A binder for the gammaproteobacterial UPF0213 protein FHW74_001338 faces a mixed surface, where a strand lies beside helices. Nonpolar side chains there offer something to bury, while any backbone group that loses its water needs a new hydrogen-bond partner.

Target sequence: MNCWFLYLIRTADNRLYTGVTTDTARRLLQHQTGKGARALRGKGALTLVFAQQVGERSQALRIEYRIKQLPKREKERLVAGEIALADLFPDLPAPAIRND

Starting nanobody, numbered sequentially rather than by an antibody scheme: EVQLVESGGGVVQPGGSLRLSCAASGFTLSDNLMYWYRQAAGIERELIAYIFPGGNKQYVDSVKGRFTISRDNSENTMYLQMNSLRAEDTGLYYCARGSQLGFPSFRSTEGVDHWGQGTLVTVSS

Modelled complex:
Amino acid sequence: MNCWFLYLIRTADNRLYTGVTTDTARRLLQHQTGKGARALRGKGALTLVFAQQVGERSQALRIEYRIKQLPKREKERLVAGEIALADLFPDLPAPAIRND
Amino acid sequence: EVQLVESGGGVVQPGGSLRLSCAASGFTLSDNLMYWYRQAAGIERELIAYIFPGGNKQYVDSVKGRFTISRDNSENTMYLQMNSLRAEDTGLYYCARGSQLGFPSFRSTEGVDHWGQGTLVTVSS
């Protein structure tokens, strides 16, 4: 079974993009070469700043949806390790990744 | 130029503890995605923990709650504290630096651009 990752990418103009993927190396290359998300095209250098295994596809999509809605300040706290995904979503069941 | 030197491996009884160190030179450790991998005999290297420049840390399930990754930026050194060691933890432990395009992958080492030489951990009675 493929395990899905939630990830955050920082653009050169200091914005945070949220995505999910199973093919981690290929997906980052797609973003860097302009073949990934349109929101990242033309944004200069891209830096991966967060990645966490989050389980099955359906759970990953649910988490992605909720993370995309967070204010940037809260996403920055996640990047810094000041909060964990479980801290943001205490009522969601943990996926098979056993997040504590 | 870029070097990663692991130390702290040894022989320990089940249930014991070890602390591994990874001294980095030629680059700033805290500006990079850094990994710990391990390799048992006859098996491919497996990712066990990683830390992002911002401080976020992640672990595979098999070590979560037992191992802790940390770093001391003033010493340019990363650590792996290993508690409650088990026979299956036996192996060669590597620190590694992530490439700029690197992504953590539990099934691949494609995101790594530099490896240390490894330090051996043996858990046996």

Every structure and outcome here is a computed prediction, with no laboratory measurement behind it.

At the start, the binder's CDR2 lies along the target strand from Leu48 to Gln52, and its CDR3 reaches the helix bearing Thr24 and Leu28. Each mutant alters the best binder so far, the incumbent, and is compared with it.

Due to F103I, the predicted interaction is undermined. In CDR3, Phe103 touches target Tyr7, Thr21, Thr24, Leu28, Leu48 and Ala51. The smaller isoleucine may fill this space less well in the present loop, although the mutant cannot be placed reliably. The starting design stays.

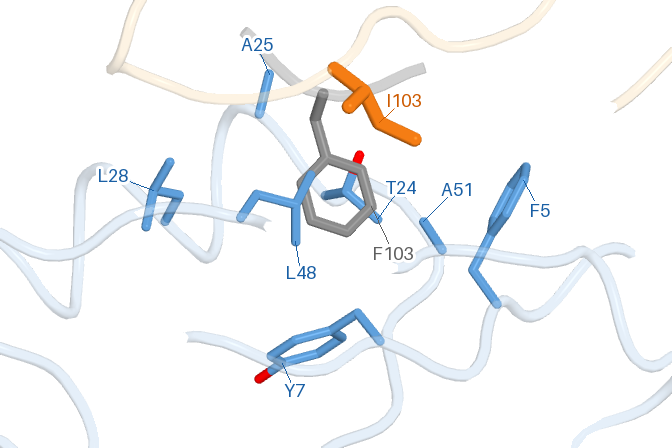
F103I near target Thr24, Leu28 and Leu48, with the old side chain gray, the new one orange and target residues blue. The close-ups each come from a single predicted structure, whose polar contacts are dashed; the description keeps to bonds found in a majority of the models.

Predicted binding after F52I and G54A deteriorates sharply, and neither is kept. In CDR2, Phe52 covers target Leu48 through Ala51, while Gly54 grazes target Val79 through Gly81. No dependable structure emerges; losing the ring or crowding in a methyl group could be responsible.

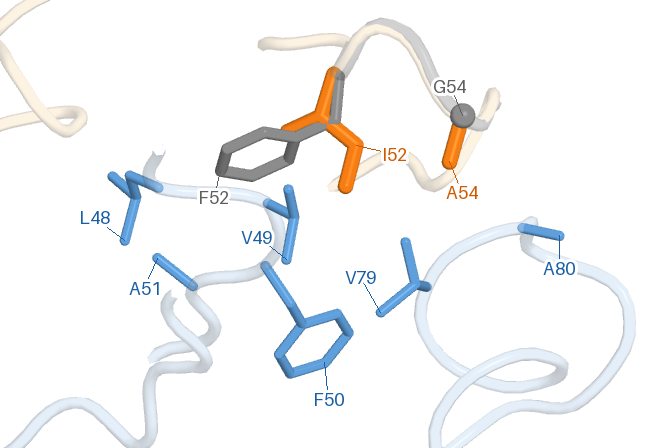
F52I and G54A, overlaid on the incumbent's pose, near target Phe50 and Val79.

Bearing Y50N, F52Y and L101R, the binder is expected to bind less strongly, so the incumbent stands. Its Tyr50 hydrogen-bonds to the backbone of target Ala51, which asparagine may not reach. The other mutations add a hydroxyl beside the nonpolar strand residues and a charge near target Leu28, but their contacts are uncertain.

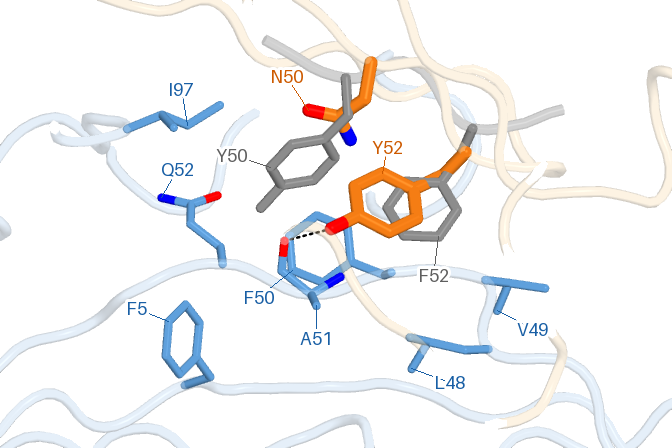
F52Y and Y50N near target Phe50 and Ala51.

For Y50W, N56D and F106Y, the computed verdict is strongly unfavorable, and all are dropped. The original residues meet target Ala51, Phe50 and Phe5, respectively. The mutant has no trustworthy pose, so added bulk and a charge beside target Phe50 are only possible causes.

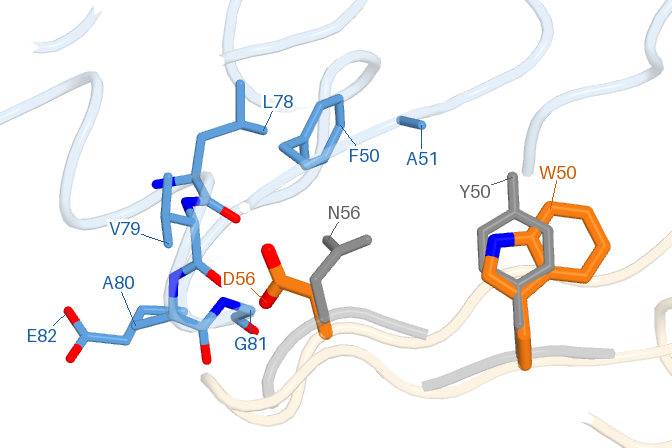
N56D and Y50W, overlaid on the incumbent's pose, near target Phe50, Ala51 and Val79.

Here G54W and P104R greatly lower predicted binding and are discarded. Tryptophan may not fit where glycine skims target Val79, and arginine replaces a compact ring resting on target Ala51 with a long, charged chain. Where either would settle is unresolved.

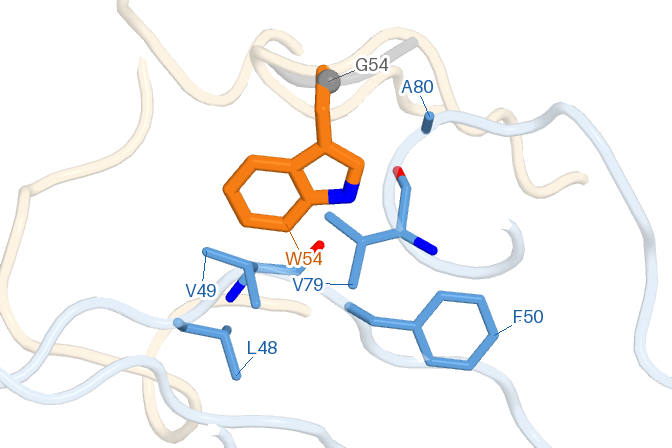
G54W, overlaid on the incumbent's pose, near target Val49 and Val79.

If Y50G and Q58Y go ahead, the incumbent is predicted to remain much the better binder. They remove the side chains that hydrogen-bond to target Ala51 and Gln52. This plausibly loosens CDR2 from the strand, though no firm pose confirms it.

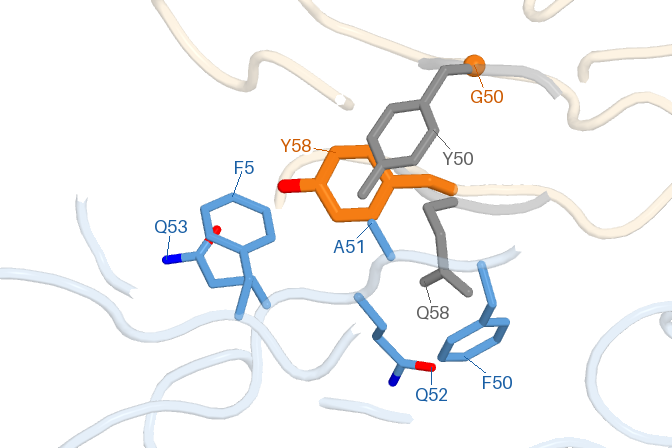
Q58Y and Y50G, overlaid on the incumbent's pose, near target Ala51 and Gln52.

Due to Y50F and F52L, the modelled interaction weakens, and the starting design continues. Phenylalanine lacks the hydroxyl for bonding to target Ala51, and leucine offers the strand less flat surface. Either could matter, as the new contacts are undetermined.

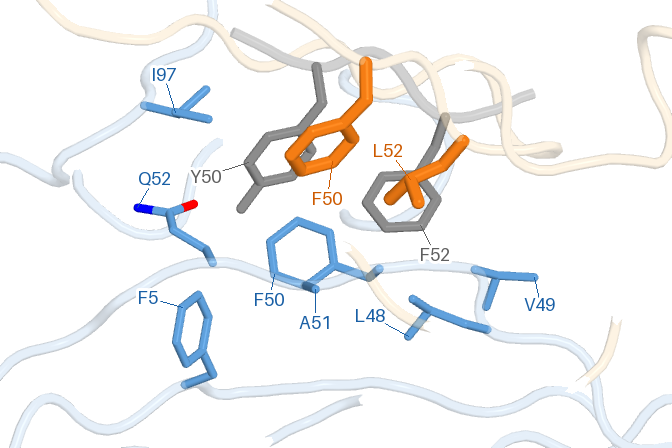
F52L and Y50F beside target Leu48 through Gln52.

Predicted binding after G102F and F103I improves, giving a new incumbent. Gly102 only brushes the target, whereas Phe102 rests on target Ala25. Ile103 keeps much of the old ring's site and adds target Phe5. Binder Asn56 gains a backbone hydrogen bond with target Val79, while binder Tyr50 and Gln58 lose their bonds. Since F103I alone loses, its effect evidently depends on its neighbor.

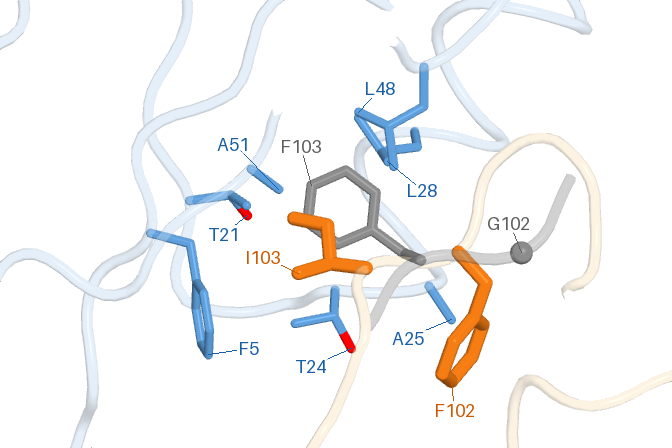
F103I and G102F near target Phe5, Thr24 and Ala25.

Bearing N56F and Q58G, the binder is predicted to bind far less strongly, and both are rejected. Binder Gln58 now makes little contact, but Asn56 lies against target Phe50 and Gly81 and bonds to the backbones of Leu78 and Val79. A phenyl ring might disrupt this polar fit, although the mutant's placement is unclear.

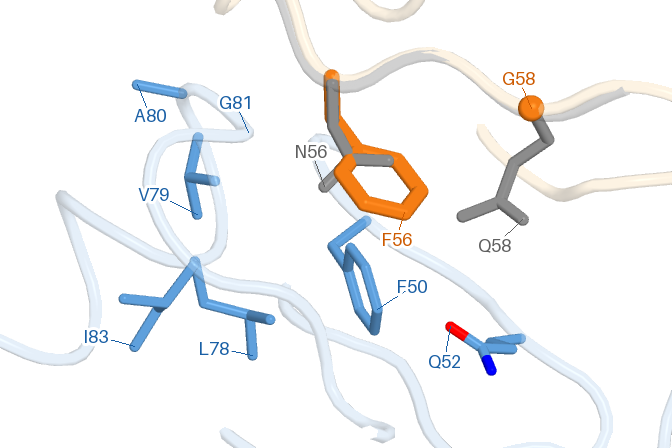
N56F and Q58G, overlaid on the incumbent's pose, near target Phe50, Leu78 and Val79.

For F52Y and L101Y, the computed verdict is heavily unfavorable, so neither carries forward. Binder Leu101 nestles among target Leu28, Gln32 and Leu46 through Leu48, and binder Phe52 covers the strand. Tyrosines could crowd these sites or bury unpaired hydroxyls; no reliable structure tells us which.

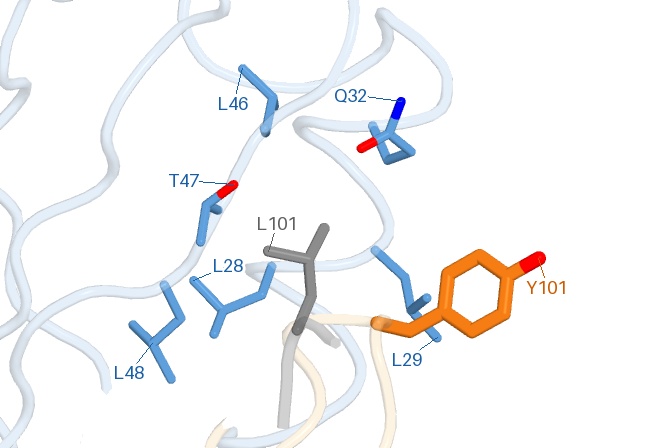
L101Y, overlaid on the incumbent's pose, near target Leu28, Gln32 and Leu48.

Here F106W lowers predicted binding and is set aside. In CDR3, Phe106 now leans on target Ile97, which tryptophan scarcely reaches. A larger ring need not bury more surface.

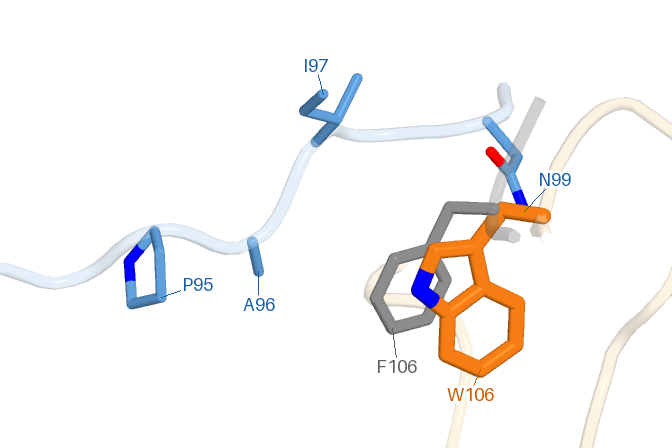
F106W near target Pro95 and Ile97.

If Q100P and S105N go ahead, the incumbent is predicted to be outperformed, so both CDR3 mutations are adopted. Position 100 makes no lasting contact before or after, and Asn105 adds only a glancing touch on target Thr24. Contacts do not explain the gain; proline may restrict the loop usefully.

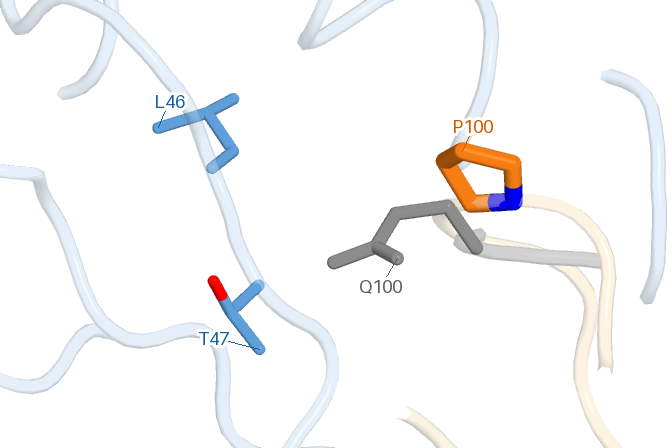
Q100P near target Leu46 and Thr47.

Due to P100Q and I103F, the predicted interaction is severely undermined, and neither reversion is kept. Phe103 retains a backbone bond with target Thr24 but trades target Phe5 and Leu28 for Thr21 and Leu48. Binder Gln100 grazes target Leu28, Leu46 and Thr47 as binder Leu101 loses them, suggesting a rearranged loop.

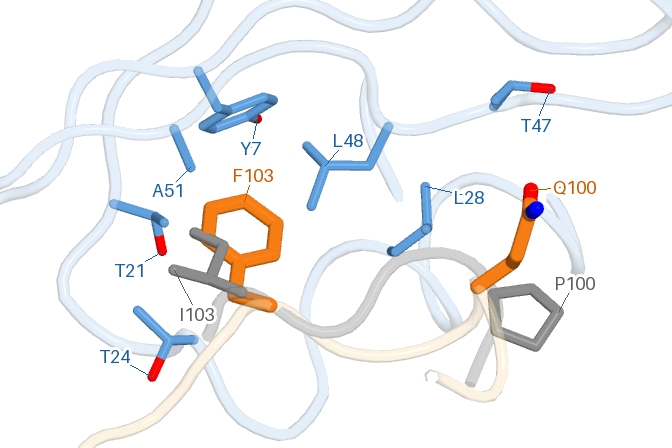
I103F and P100Q near target Thr24, Leu28 and Thr47.

Modelled binding after F52W deteriorates greatly, so binder Phe52 stays. Both rings cover target Leu48 through Ala51, and the contacts therefore leave the loss unexplained. Perhaps this particular pose accommodates the larger ring poorly.

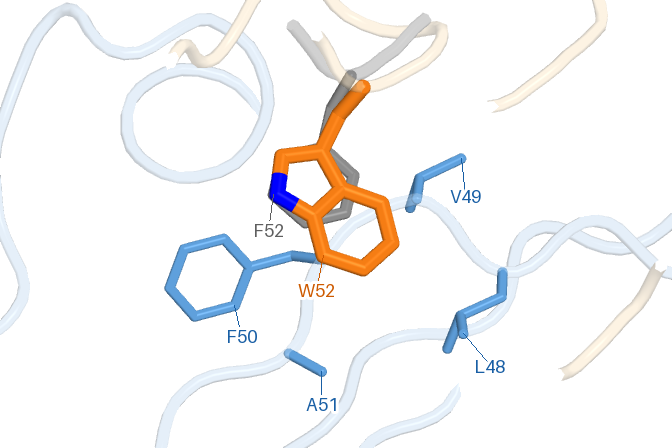
F52W beside target Leu48 through Ala51.

Bearing N56M and I103Q, the binder is expected to bind much more weakly, and the incumbent holds. Methionine lacks the amide suited to the target backbone around Leu78, while glutamine brings an amide toward nonpolar target Phe5 and Leu28. Both mismatches are inferred, since the pose is uncertain.

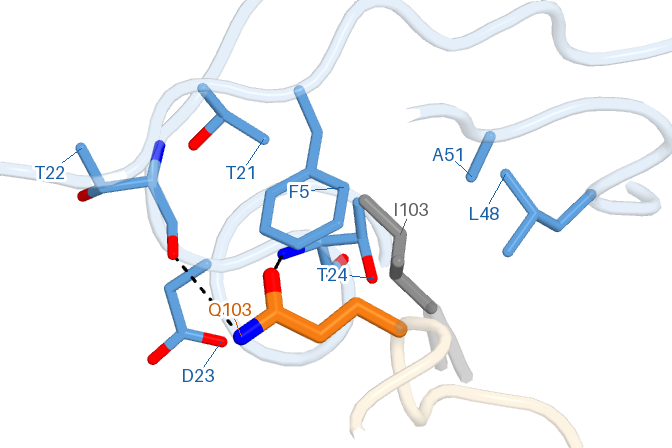
I103Q near target Phe5, Thr24 and Ala51.

For L101F, I103V and N105G, the computed verdict is very unfavorable, and none is retained. They enlarge one side chain against target Leu28, shorten another, and add flexibility near target Thr24. With no settled pose, their effects cannot be separated.

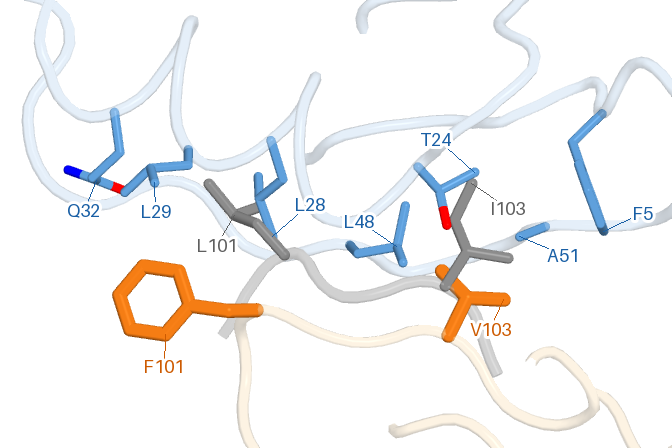
I103V and L101F near target Phe5, Leu28 and Gln32.

Here L101G raises predicted binding and joins the incumbent. Leucine's packing disappears, but the glycine backbone hydrogen-bonds to target Thr24 and Ala25. The pose shifts: binder Leu47 and Tyr50 reach target Ile97, and binder Gln58 reaches target Pro95. Meanwhile, binder Phe52 leaves target Leu48, and binder Ile103 leaves target Tyr7 and Leu28. Removing a side chain probably lets the backbone approach the helix.

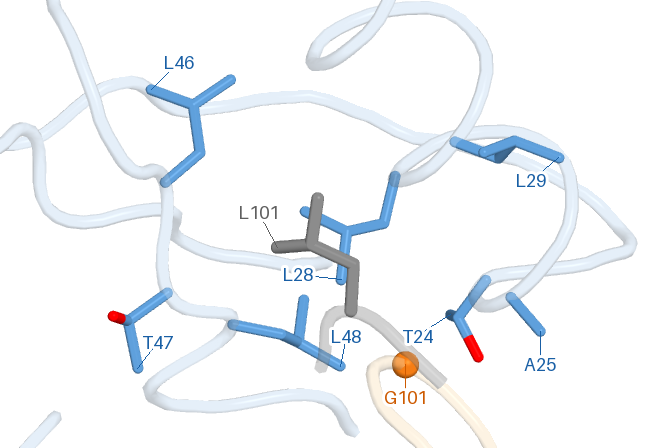
L101G near target Thr24, Ala25 and Leu28.

If Q58Y and P100F go ahead, the incumbent is expected to remain by far the better binder. Its Gln58 rests on target Pro95, and its Pro100 skims target Ala25 and Leu28. Aromatic rings may crowd these places, or the loop may miss proline's rigidity; the mutant's own contacts are unknown.

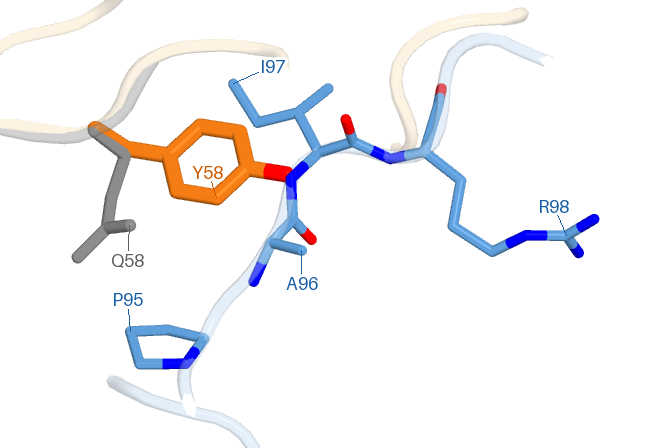
Q58Y, overlaid on the incumbent's pose, near target Pro95 and Ile97.

Due to F52W, F102G and F106W, the predicted interaction is reinforced, and all three are kept. Trp52 regains target Leu48, Gly102 gives up packing on target Ala25, and position 106 remains marginal. Binder Gly55 gains a backbone bond with target Val79, while the recent contacts with target Pro95 and Ile97 vanish. Each tryptophan loses alone in an earlier incumbent, so the glycines at 101 and 102 may permit a different fit, but no single mutation can take the credit.

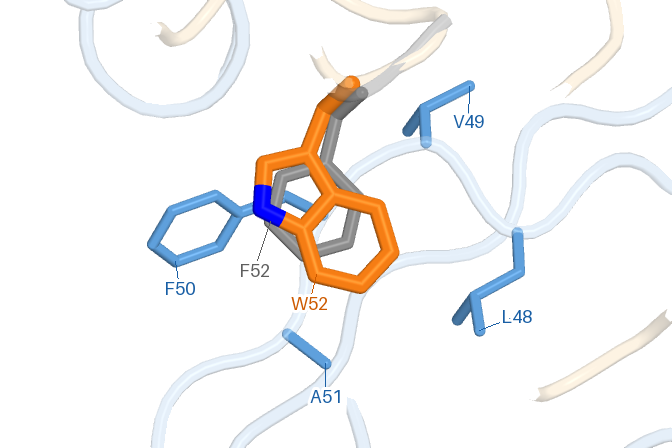
F52W beside target Leu48, Val49, Phe50 and Ala51.

This mutant is the best design overall, with a confidently modelled interface and far better predicted binding than the start. It carries F52W, Q100P, L101G, F103I, S105N and F106W.

Final sequence: EVQLVESGGGVVQPGGSLRLSCAASGFTLSDNLMYWYRQAAGIERELIAYIWPGGNKQYVDSVKGRFTISRDNSENTMYLQMNSLRAEDTGLYYCARGSPGGIPNWRSTEGVDHWGQGTLVTVSS

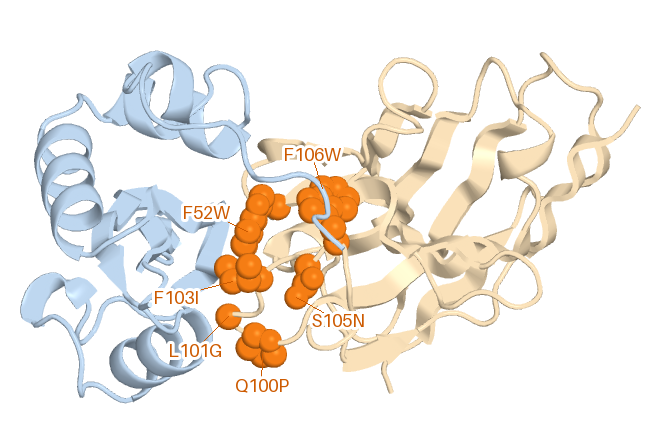
The final complex, with the target pale blue, the binder pale orange and side chains that differ from the start as orange spheres.

Against this target, the predictions favor close backbone pairing supported by nonpolar packing. In CDR2, they favor an aromatic ring at 52 over target Leu48 through Ala51, with phenylalanine or tryptophan preferred according to the rest of the binder. Beside it, Pro53 rests on target Thr47 and Val49, and binder Gly54 and Gly55 bond to the backbones of target Val49 and Val79. The small, polar Asn56 bonds to target Leu78 and Val79.

In CDR3, they favor glycine at 101 against target Thr24 and Ala25 and, with suitable neighbors, isoleucine at 103 against target Phe5 and Thr24. Proline at 100 may support the loop's shape.

They disfavor mutants that enlarge binder Gly54, replace Asn56, put aliphatic side chains or tyrosine at 52, put arginine or aromatics at 101, or make 103 polar, though all these changes come in combination with others. Even a mutation tested alone gives a verdict only for the incumbent in which it is made.